The target was a bacterial tRNA/rRNA methyltransferase SpoU type domain-containing protein.

Target sequence: MPIAILLHNIRSAHNVGSIFRTADAAGVAKIYLCGYTPVPIDRFGRPQKEIAKTALGAERSLPWEYFKSPVPLISKLSAGGGSSSGGKKQKWGIVGVEQDRRSRDYRKYRVKAPTLFIFGNEVRGLSHELRAKCDVLIEIPMHGKKESLNVSVAAGIVLFQMLANSH

Starting minibinder sequence: MTVEEKRALLSPDEIKEGAEIWRRMADLTIEYYEGLIKADGPLSHVDFLLYKLFLGFLLSMESKYIKAGQ

Computed backbone of the complex, before any changes:
């Protein structure tokens, strides 16, 4: 089952680059970059140097696409508009990664269909509107003094778990 | 372009910064899992293997920068 990720309003180009390299290593099929998230190559063909410092070529090998708003993409994937092997239309699960009262422990979530994992802004996380469009919210349990993880670390924890357990 | 070719284009300061970023990610990952063990007890066998796999990847990324900077 393919796994894709969506980065919505990620501020740090270094975080984007780290996520590209980590996602490539974990076997993610595609990265969607939304809103103010820095892109590896701008509309003029110029590379984003800070992404390149951490992505180390993953930004050129791993498929990615930019959308200003995640909402049309989520609607398309939820309706089964995304391509999959064999030409079948298949509905994608939409999973937000966020600390939320309704979130499930990420370790208890199992991928059963093509799935989009959504990661949000380093400071604000996922907007309430975007959380409402997710089929499921998952969280990384926090038990220390820190209330959140760096988004690139959080992505790595989730992606390696989901792709290693791909049942 | 390969990872090694991309690193060859970086300045000594950029190589050092890259290594520091990957090392920081490894340190944060260790801190997270140590906190989890302290709160919840030993990791399951599967969770421990996944922790080792991700941590190994992060340390290998740092190591690639250290070798390039020698």
């Amino acid at each position: 089952m393919p796994i894709a990720i969506l980065l919505h309003n990620i501020r740090s180009a270094h975080n984007v680059g780290s996520i590209f390299r980590t996602a490539d290593a974990a076997g993610v099929a595609k990265i969607y970059l939304c809103g103010y998230t820095p892109v590896p190559i701008d509309r003029f063909g110029r590379p984003q140097k800070e992404i390149a410092k951490t992505a180390l070529g993953a930004e050129r090998s791993l498929p990615w696409e930019y959308f200003k708003s995640p909402v049309p993409l989520i609607s398309k994937l939820s309706a089964g508009g995304g391509s999959s092997s064999g030409g079948k239309k298949q509905k994608w699960g939409i999973v937000g990664v966020e600390q939320d009262r309704r979130s499930r422990d990420y370790r208890k979530y199992r991928v059963k269909a093509p799935t989009l994992f959504i990661f949000g802004n380093e400071v604000r996380g996922l907007s309430h509107e975007l959380r409402a469009k997710c089929d499921v919210l998952i969280e990384i349990p926090m038990h220390g003094k820190k209330e959140s993880l760096n988004v690139s670390v959080a992505a790595g924890i989730v992606l390696f778990q989901m792709l290693a357990n791909s049942h | 372009m390969t990872v090694e070719e991309k690193r060859a284009l970086l300045s000594p300061d950029e190589i050092k910064e890259g290594a520091e970023i990957w090392r920081r990610m490894a340190d944060l990952t260790i801190e997270y899992y140590e906190g989890l063990i302290k709160a919840d007890g030993p990791l399951s066998h599967v969770d421990f293997l996944l922790y080792k796999l991700f941590l190994g990847f992060l340390l290998s990324m740092e190591s690639k920068y250290i070798k390039a900077g020698q």

All structures and binding effects described here were computed, not measured.

## Round 1: R7I and L50A

Together, R7I and L50A were predicted to weaken binding greatly. In the starting binder, R7 in helix 1 had rested against target L56, and L50 in helix 3 against target Q161 and A164. The variant could not be placed reliably on the target, and this round did not separate the two effects. The starting design remained the parent sequence, the best so far and the base for the next edit.

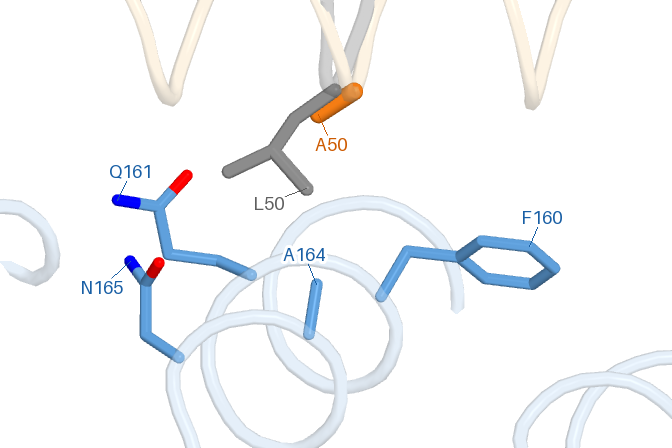
L50A beside target F160, Q161, A164 and N165, with the old side chain gray, the new one orange and target residues blue. These views use one predicted model apiece and draw its polar contacts as dashes; only those that persist from model to model count as bonds in the text.

## Round 2: R24F

Incorporating R24F sharply reduced predicted affinity. Binder R24, in helix 2, had made no consistent target contact, so no lost interaction explained why exchanging its charge for an aromatic ring left the binding mode uncertain. The edit was dropped.

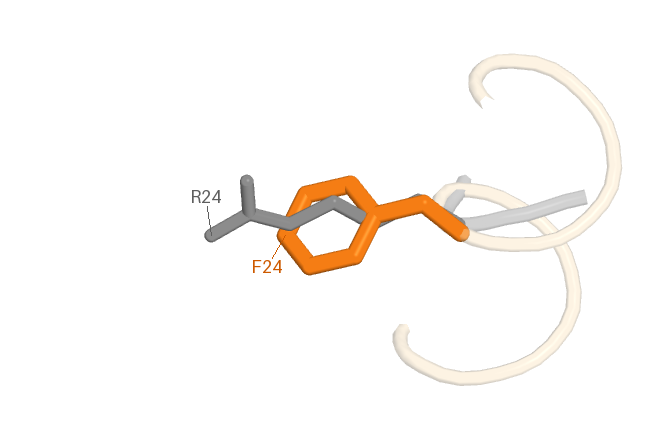
R24F, with no target residue near enough to be drawn.

## Round 3: K6E

The K6E variant was modelled to engage the target far less strongly than the parent sequence did. Binder K6, in helix 1, had touched target L56 and formed a salt bridge with target E59. Reversing the charge may have turned that attraction into repulsion, although there was no dependable structure to confirm it. Lysine was retained.

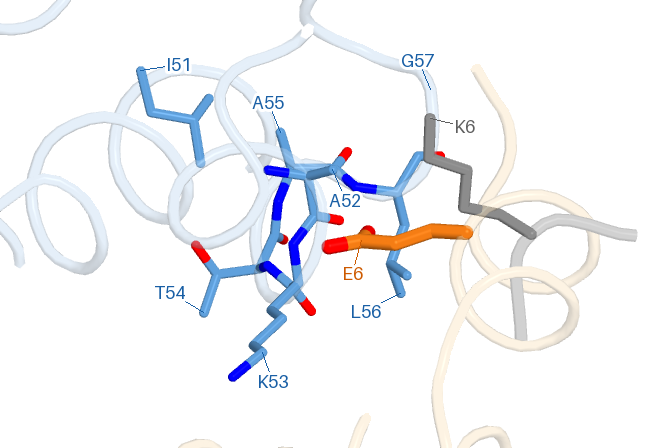
K6E with target I51, A52, K53, T54, A55, L56 and G57.

## Round 4: R7I

For R7I alone, the prediction was a large setback. Binder R7 had lain against target L56. Isoleucine would ordinarily suit a leucine neighbor, yet the variant had no well-defined placement and was discarded. This edit was therefore sufficient for a loss like that in round 1, leaving the effect of L50A open.

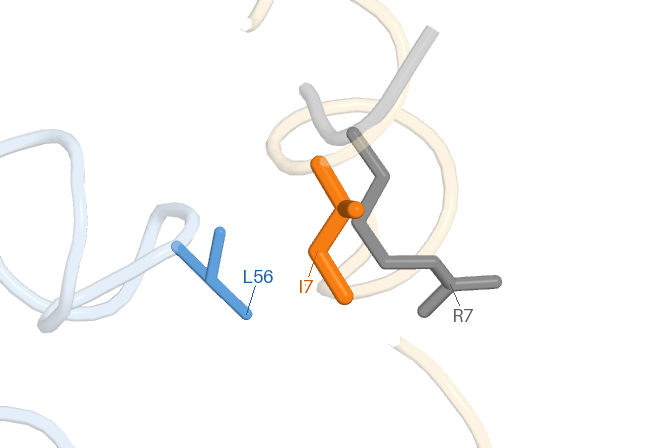
R7I beside target L56.

## Round 5: E31I

The E31I edit was expected to weaken binding substantially. Binder E31, in helix 2, had no stable partner, and the variant gave no reliable complex. Removing an acid near target K146 may have cost some electrostatic attraction, but the contacts did not establish this. The parent sequence was unchanged.

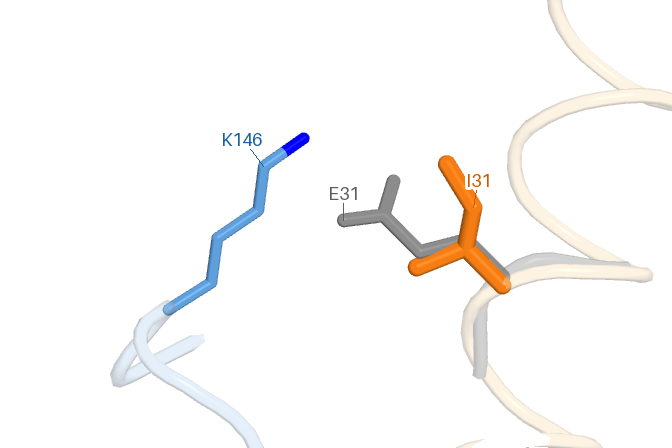
E31I beside target K146.

## Round 6: D40Q

Incorporating D40Q raised predicted affinity. In helix 2, binder D40 had leaned on target H143 and hydrogen-bonded to it, whereas Q40 bonded to target R107, perhaps helped by its longer reach. Elsewhere, binder Y32 gained packing against target P141, and binder E17 lost its hydrogen bond to target H14. D40Q entered the parent sequence.

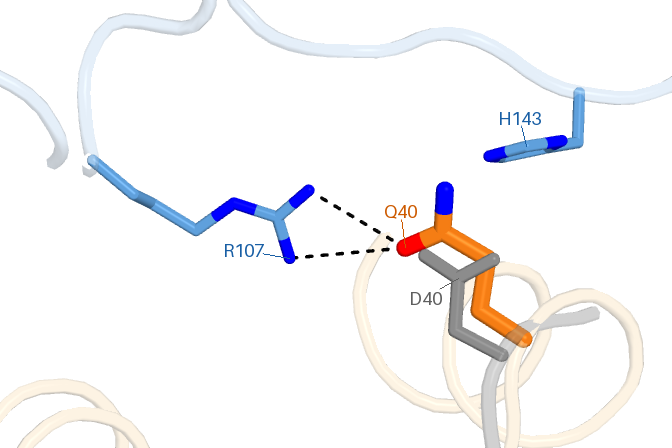
D40Q with target R107 and H143.

## Round 7: R7I

With Q40 in place, the R7I variant was predicted to engage the target much less strongly than the parent sequence did. Binder R7 had no persistent contact in this background, and the variant could not be positioned with confidence. The contacts offered no explanation, and arginine stayed.

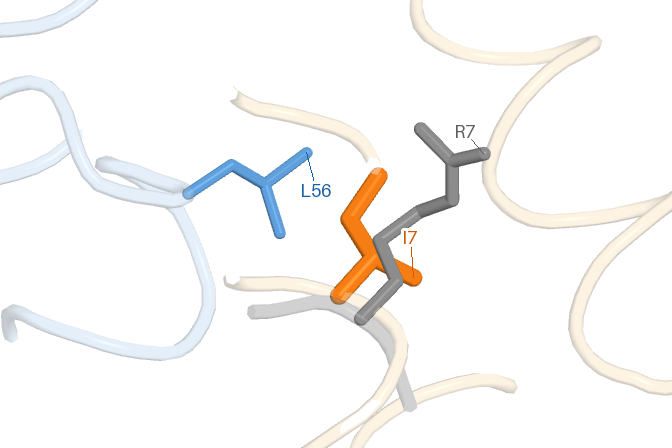
R7I near target L56.

## Round 8: K6E and R24F

For K6E with R24F, the computed result was a large improvement. Binder K6 had lacked a steady contact in this parent sequence, but E6 lay against target L56 and G57 and formed a salt bridge with target R60. Binder F24, replacing an unengaged arginine, only grazed target N150. Binder L28 and L36 gained packing on target N150 and H143, respectively, and binder D47 paired with target R107, while binder Y32 lost its packing on target P141.

The new charge pairs may have steadied the complex, but neither edit could be credited alone. Each had been strongly disfavored in the starting design, suggesting a dependence on each other, on Q40, or on both. Both were carried forward.

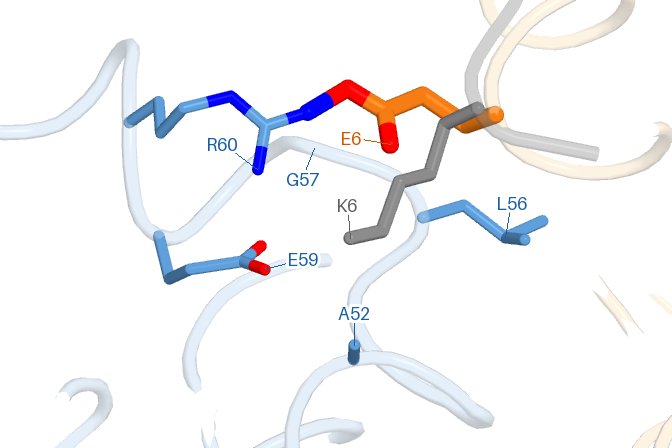
K6E with target A52, L56, G57, E59 and R60.

## Round 9: L50A

The L50A edit was predicted to leave binding about the same. Alanine preserved the leucine's contact with target Q161, suggesting that bulk mattered little here. Binder L36 and Q40 picked up target R107, and binder V46 reached target A164, while binder L28 and Y33 lost target N150 and I157, respectively. The edit was not adopted.

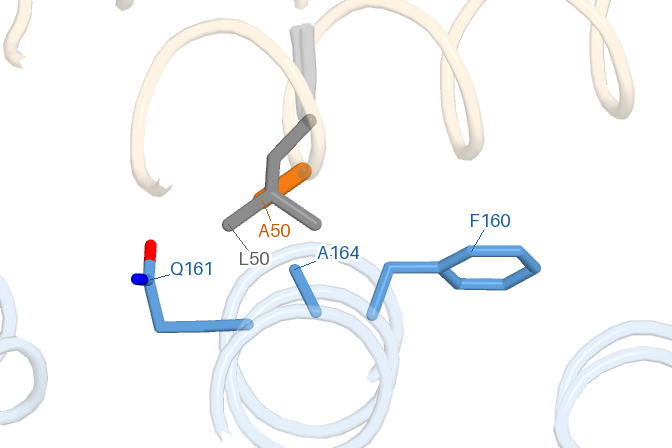
L50A with target F160, Q161 and A164.

## Round 10: W22N and L36D

Incorporating W22N and L36D, both in helix 2, greatly reduced modelled affinity. Binder W22 had covered target S18 and R21. N22 kept the hydrogen bond to the target T54 backbone, touched that residue and bonded to target S18, but lost the ring's packing. Binder D36 kept the leucine's contact with target H143, adding a hydrogen bond to it and a salt bridge to target R107.

Binder M25 also lost contact with target S18 and S152. The added polar interactions apparently did not repay the loss of nonpolar surface, though each edit's share was unresolved. Neither was kept.

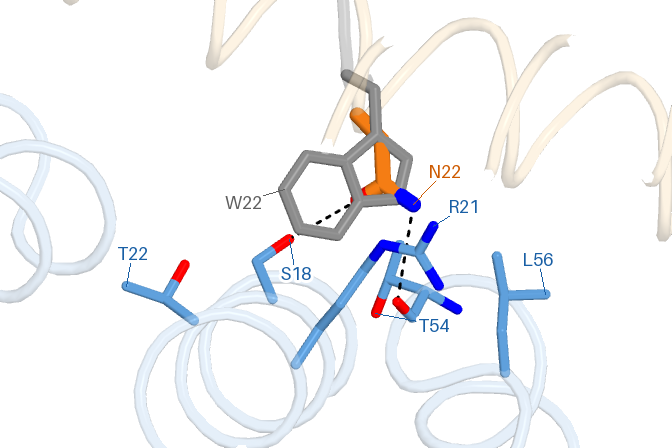
W22N with target S18, R21, T22, T54 and L56.

## Round 11: Y32V and L36S

The variant carrying Y32V and L36S was computed to engage the target far less strongly than the parent sequence did. In helix 2, binder Y32 had nestled among target I140, M142, L149 and I157 and hydrogen-bonded to the target P141 backbone. Valine reached only L149 and I157, probably leaving this hydrophobic patch underfilled. Binder S36 merely brushed target R107 and H143, where leucine had packed against the histidine, and the salt bridge from binder D47 to target R107 disappeared. Either edit could have driven the loss, and both were dropped.

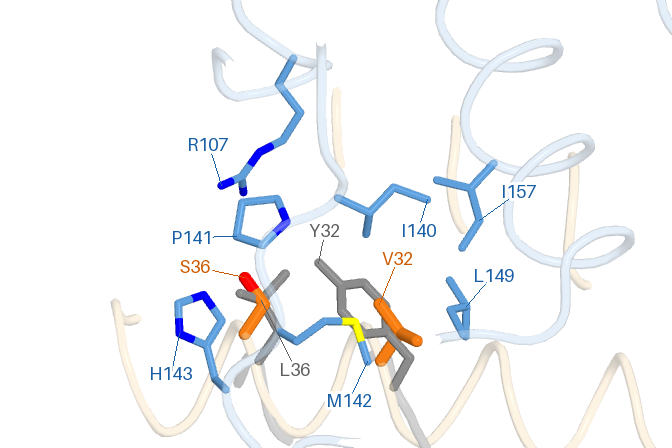
Y32V and L36S with target R107, I140, P141, M142, H143, L149 and I157.

## Round 12: E14D and F54L

For E14D with F54L, the predicted outcome was a major setback. Binder E14, in helix 2, had touched target K53, and binder F54, in helix 3, had sat against target V153, G156, I157 and F160. Neither replacement held a steady contact. Preserving charge and hydrophobicity seemed insufficient once the side chains were smaller, although the two effects were not separated. The parent sequence stood.

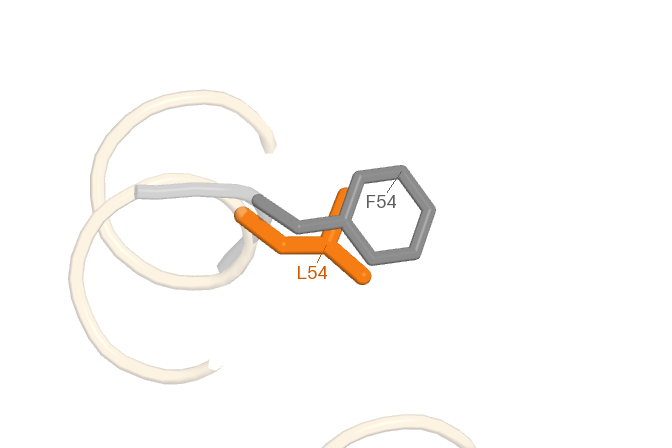
F54L, with no target residue close enough to be drawn.

## Round 13: M25Q

The M25Q edit was expected to leave binding essentially unchanged. Binder M25, in helix 2, had contacted target S18, S152 and V153. Glutamine, of similar length, stayed against the valine and hydrogen-bonded to both serines. Those bonds plausibly offset the cost of taking an amide out of water. Methionine was retained.

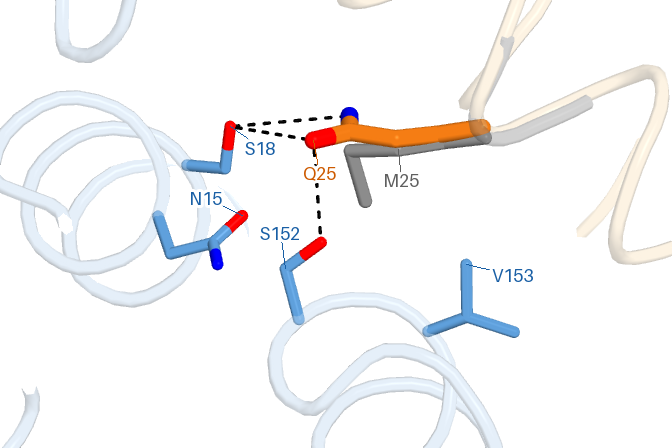
M25Q with target N15, S18, S152 and V153.

## Round 14: Q40H

Incorporating Q40H did not appreciably alter predicted affinity. In this parent sequence, binder Q40 rested against target H143. Histidine kept that contact and added a hydrogen bond to it, which may simply have replaced one with water. The edit was not carried forward.

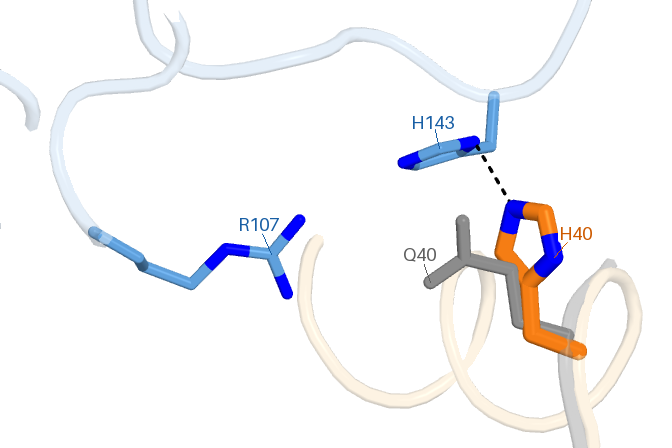
Q40H with target R107 and H143.

## Round 15: L36N

The L36N variant was predicted to bind much less strongly than the parent sequence. Asparagine maintained the leucine's contact with target H143 and added a hydrogen bond. However, binder E17 lost packing on target K53, binder W22 its bond to the target T54 backbone, and binder M25 its contact with target S152. Consistent with rounds 10 and 11, position 36 appeared to favor a nonpolar side chain, and leucine stayed.

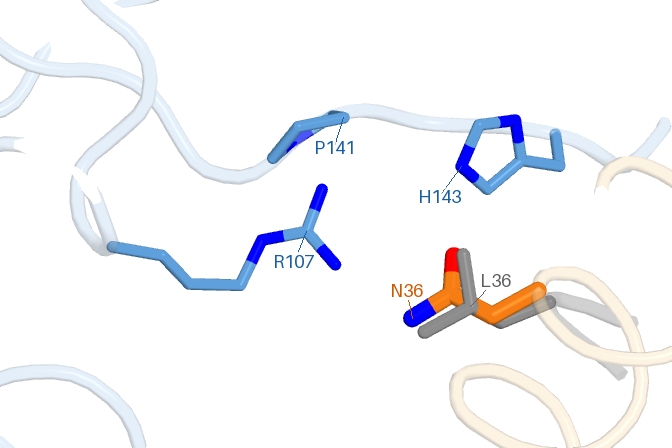
L36N with target R107, P141 and H143.

## Round 16: L10A and W22Y

For L10A with W22Y, the modelled result was a large setback. Binder L10, in a loop, had touched target K53, whereas alanine made no lasting contact. Binder Y22 reproduced the tryptophan's contacts with target S18, R21 and the T54 backbone. Nevertheless, the binder shifted, and its E6 lost target L56, G57 and R60. Losing the loop contact may have loosened helix 1, but the smaller ring could also have contributed. Neither edit was kept.

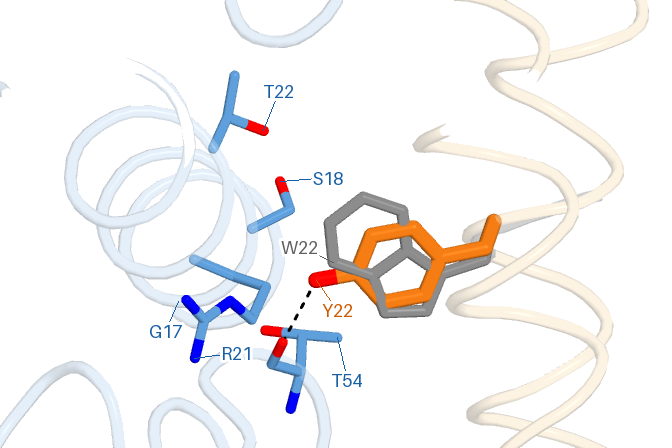
W22Y with target G17, S18, R21, T22 and T54.

## Round 17: F54S

The F54S edit was predicted to weaken binding severely. The binder's phenylalanine had covered target V153, G156, I157 and F160, and with serine no reliable binding mode emerged. A small polar group probably could not fill this nonpolar surface, where even leucine had failed to hold contact in round 12. The edit was discarded.

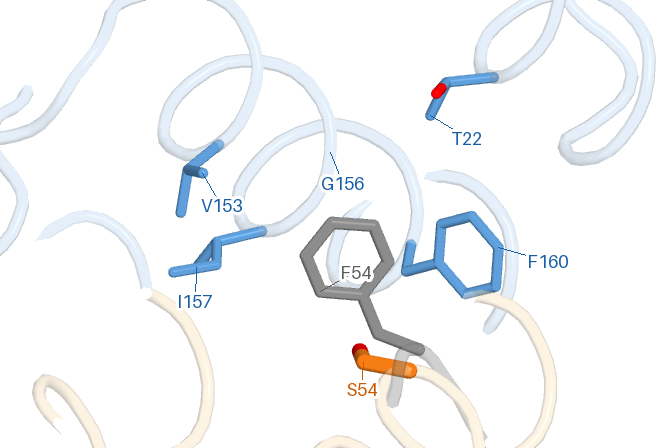
F54S with target T22, V153, G156, I157 and F160.

## Round 18: R7I

Incorporating R7I into the parent sequence, which now held E6, F24 and Q40, boosted predicted affinity. Binder R7 had only skimmed target L56, whereas I7 packed against it, although binder W22 lost its hydrogen bond to the target T54 backbone. The contrast with rounds 1, 4 and 7 suggested that this hydrophobic pairing helped only once helix 1 was suitably positioned, possibly by E6. The edit was adopted.

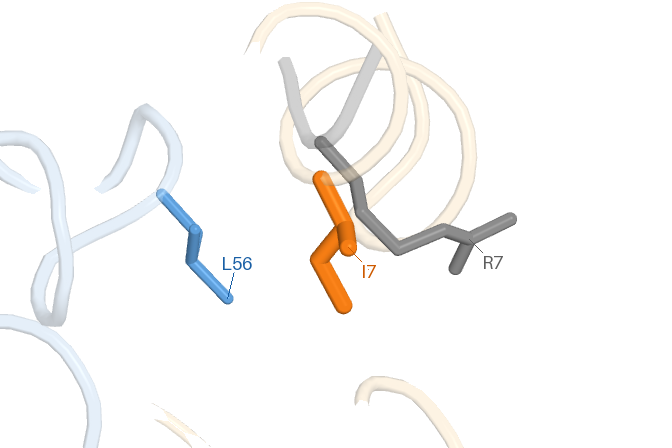
R7I next to target L56.

## Round 19: F57T

The F57T variant was modelled to engage the target far less strongly than the parent sequence did. Binder F57, in helix 3, had spanned target R21, T22, A25 and F160. Threonine was probably too short and polar to bridge these helical segments, and the variant's placement was uncertain. Phenylalanine was retained.

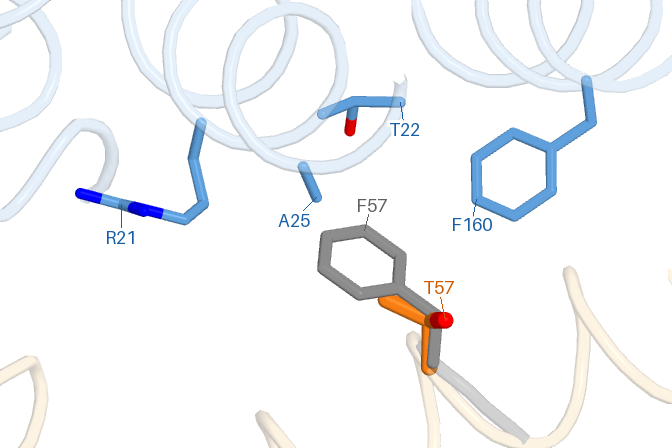
F57T with target R21, T22, A25 and F160.

## Final design and target preferences

The best design carried K6E, R7I, R24F and D40Q. It had a confidently modelled interface and was predicted to bind far better than the starting design.

Final sequence: MTVEEEIALLSPDEIKEGAEIWRFMADLTIEYYEGLIKAQGPLSHVDFLLYKLFLGFLLSMESKYIKAGQ

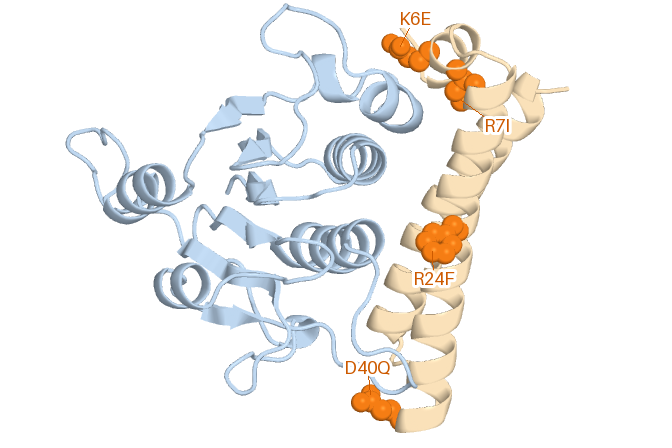
The final complex, with the target pale blue, the binder pale orange and side chains that differ from the start as orange spheres.

The predictions favored large aromatic side chains at the core of the interface: binder F54 against target V153, G156, I157 and F160, and binder F57 against target R21, T22, A25 and F160. Binder Y32, in the patch around target I140 and M142, and binder W22, over target S18 and R21, also appeared important, although they were changed only in paired edits. Beside target H143, leucine was preferred at binder position 36, and glutamine or histidine at position 40.

Around target L56 and R60, the favored binder had an acidic E6, introduced with F24, and a hydrophobic I7, though each of these edits was disfavored alone in the starting design. Binder position 25 tolerated glutamine and position 50 alanine. The predictions argued against shrinking the core aromatics, against trading nonpolar packing at position 36 for extra polar bonds and, less certainly, against shortening binder L10 and E14 where they met target K53.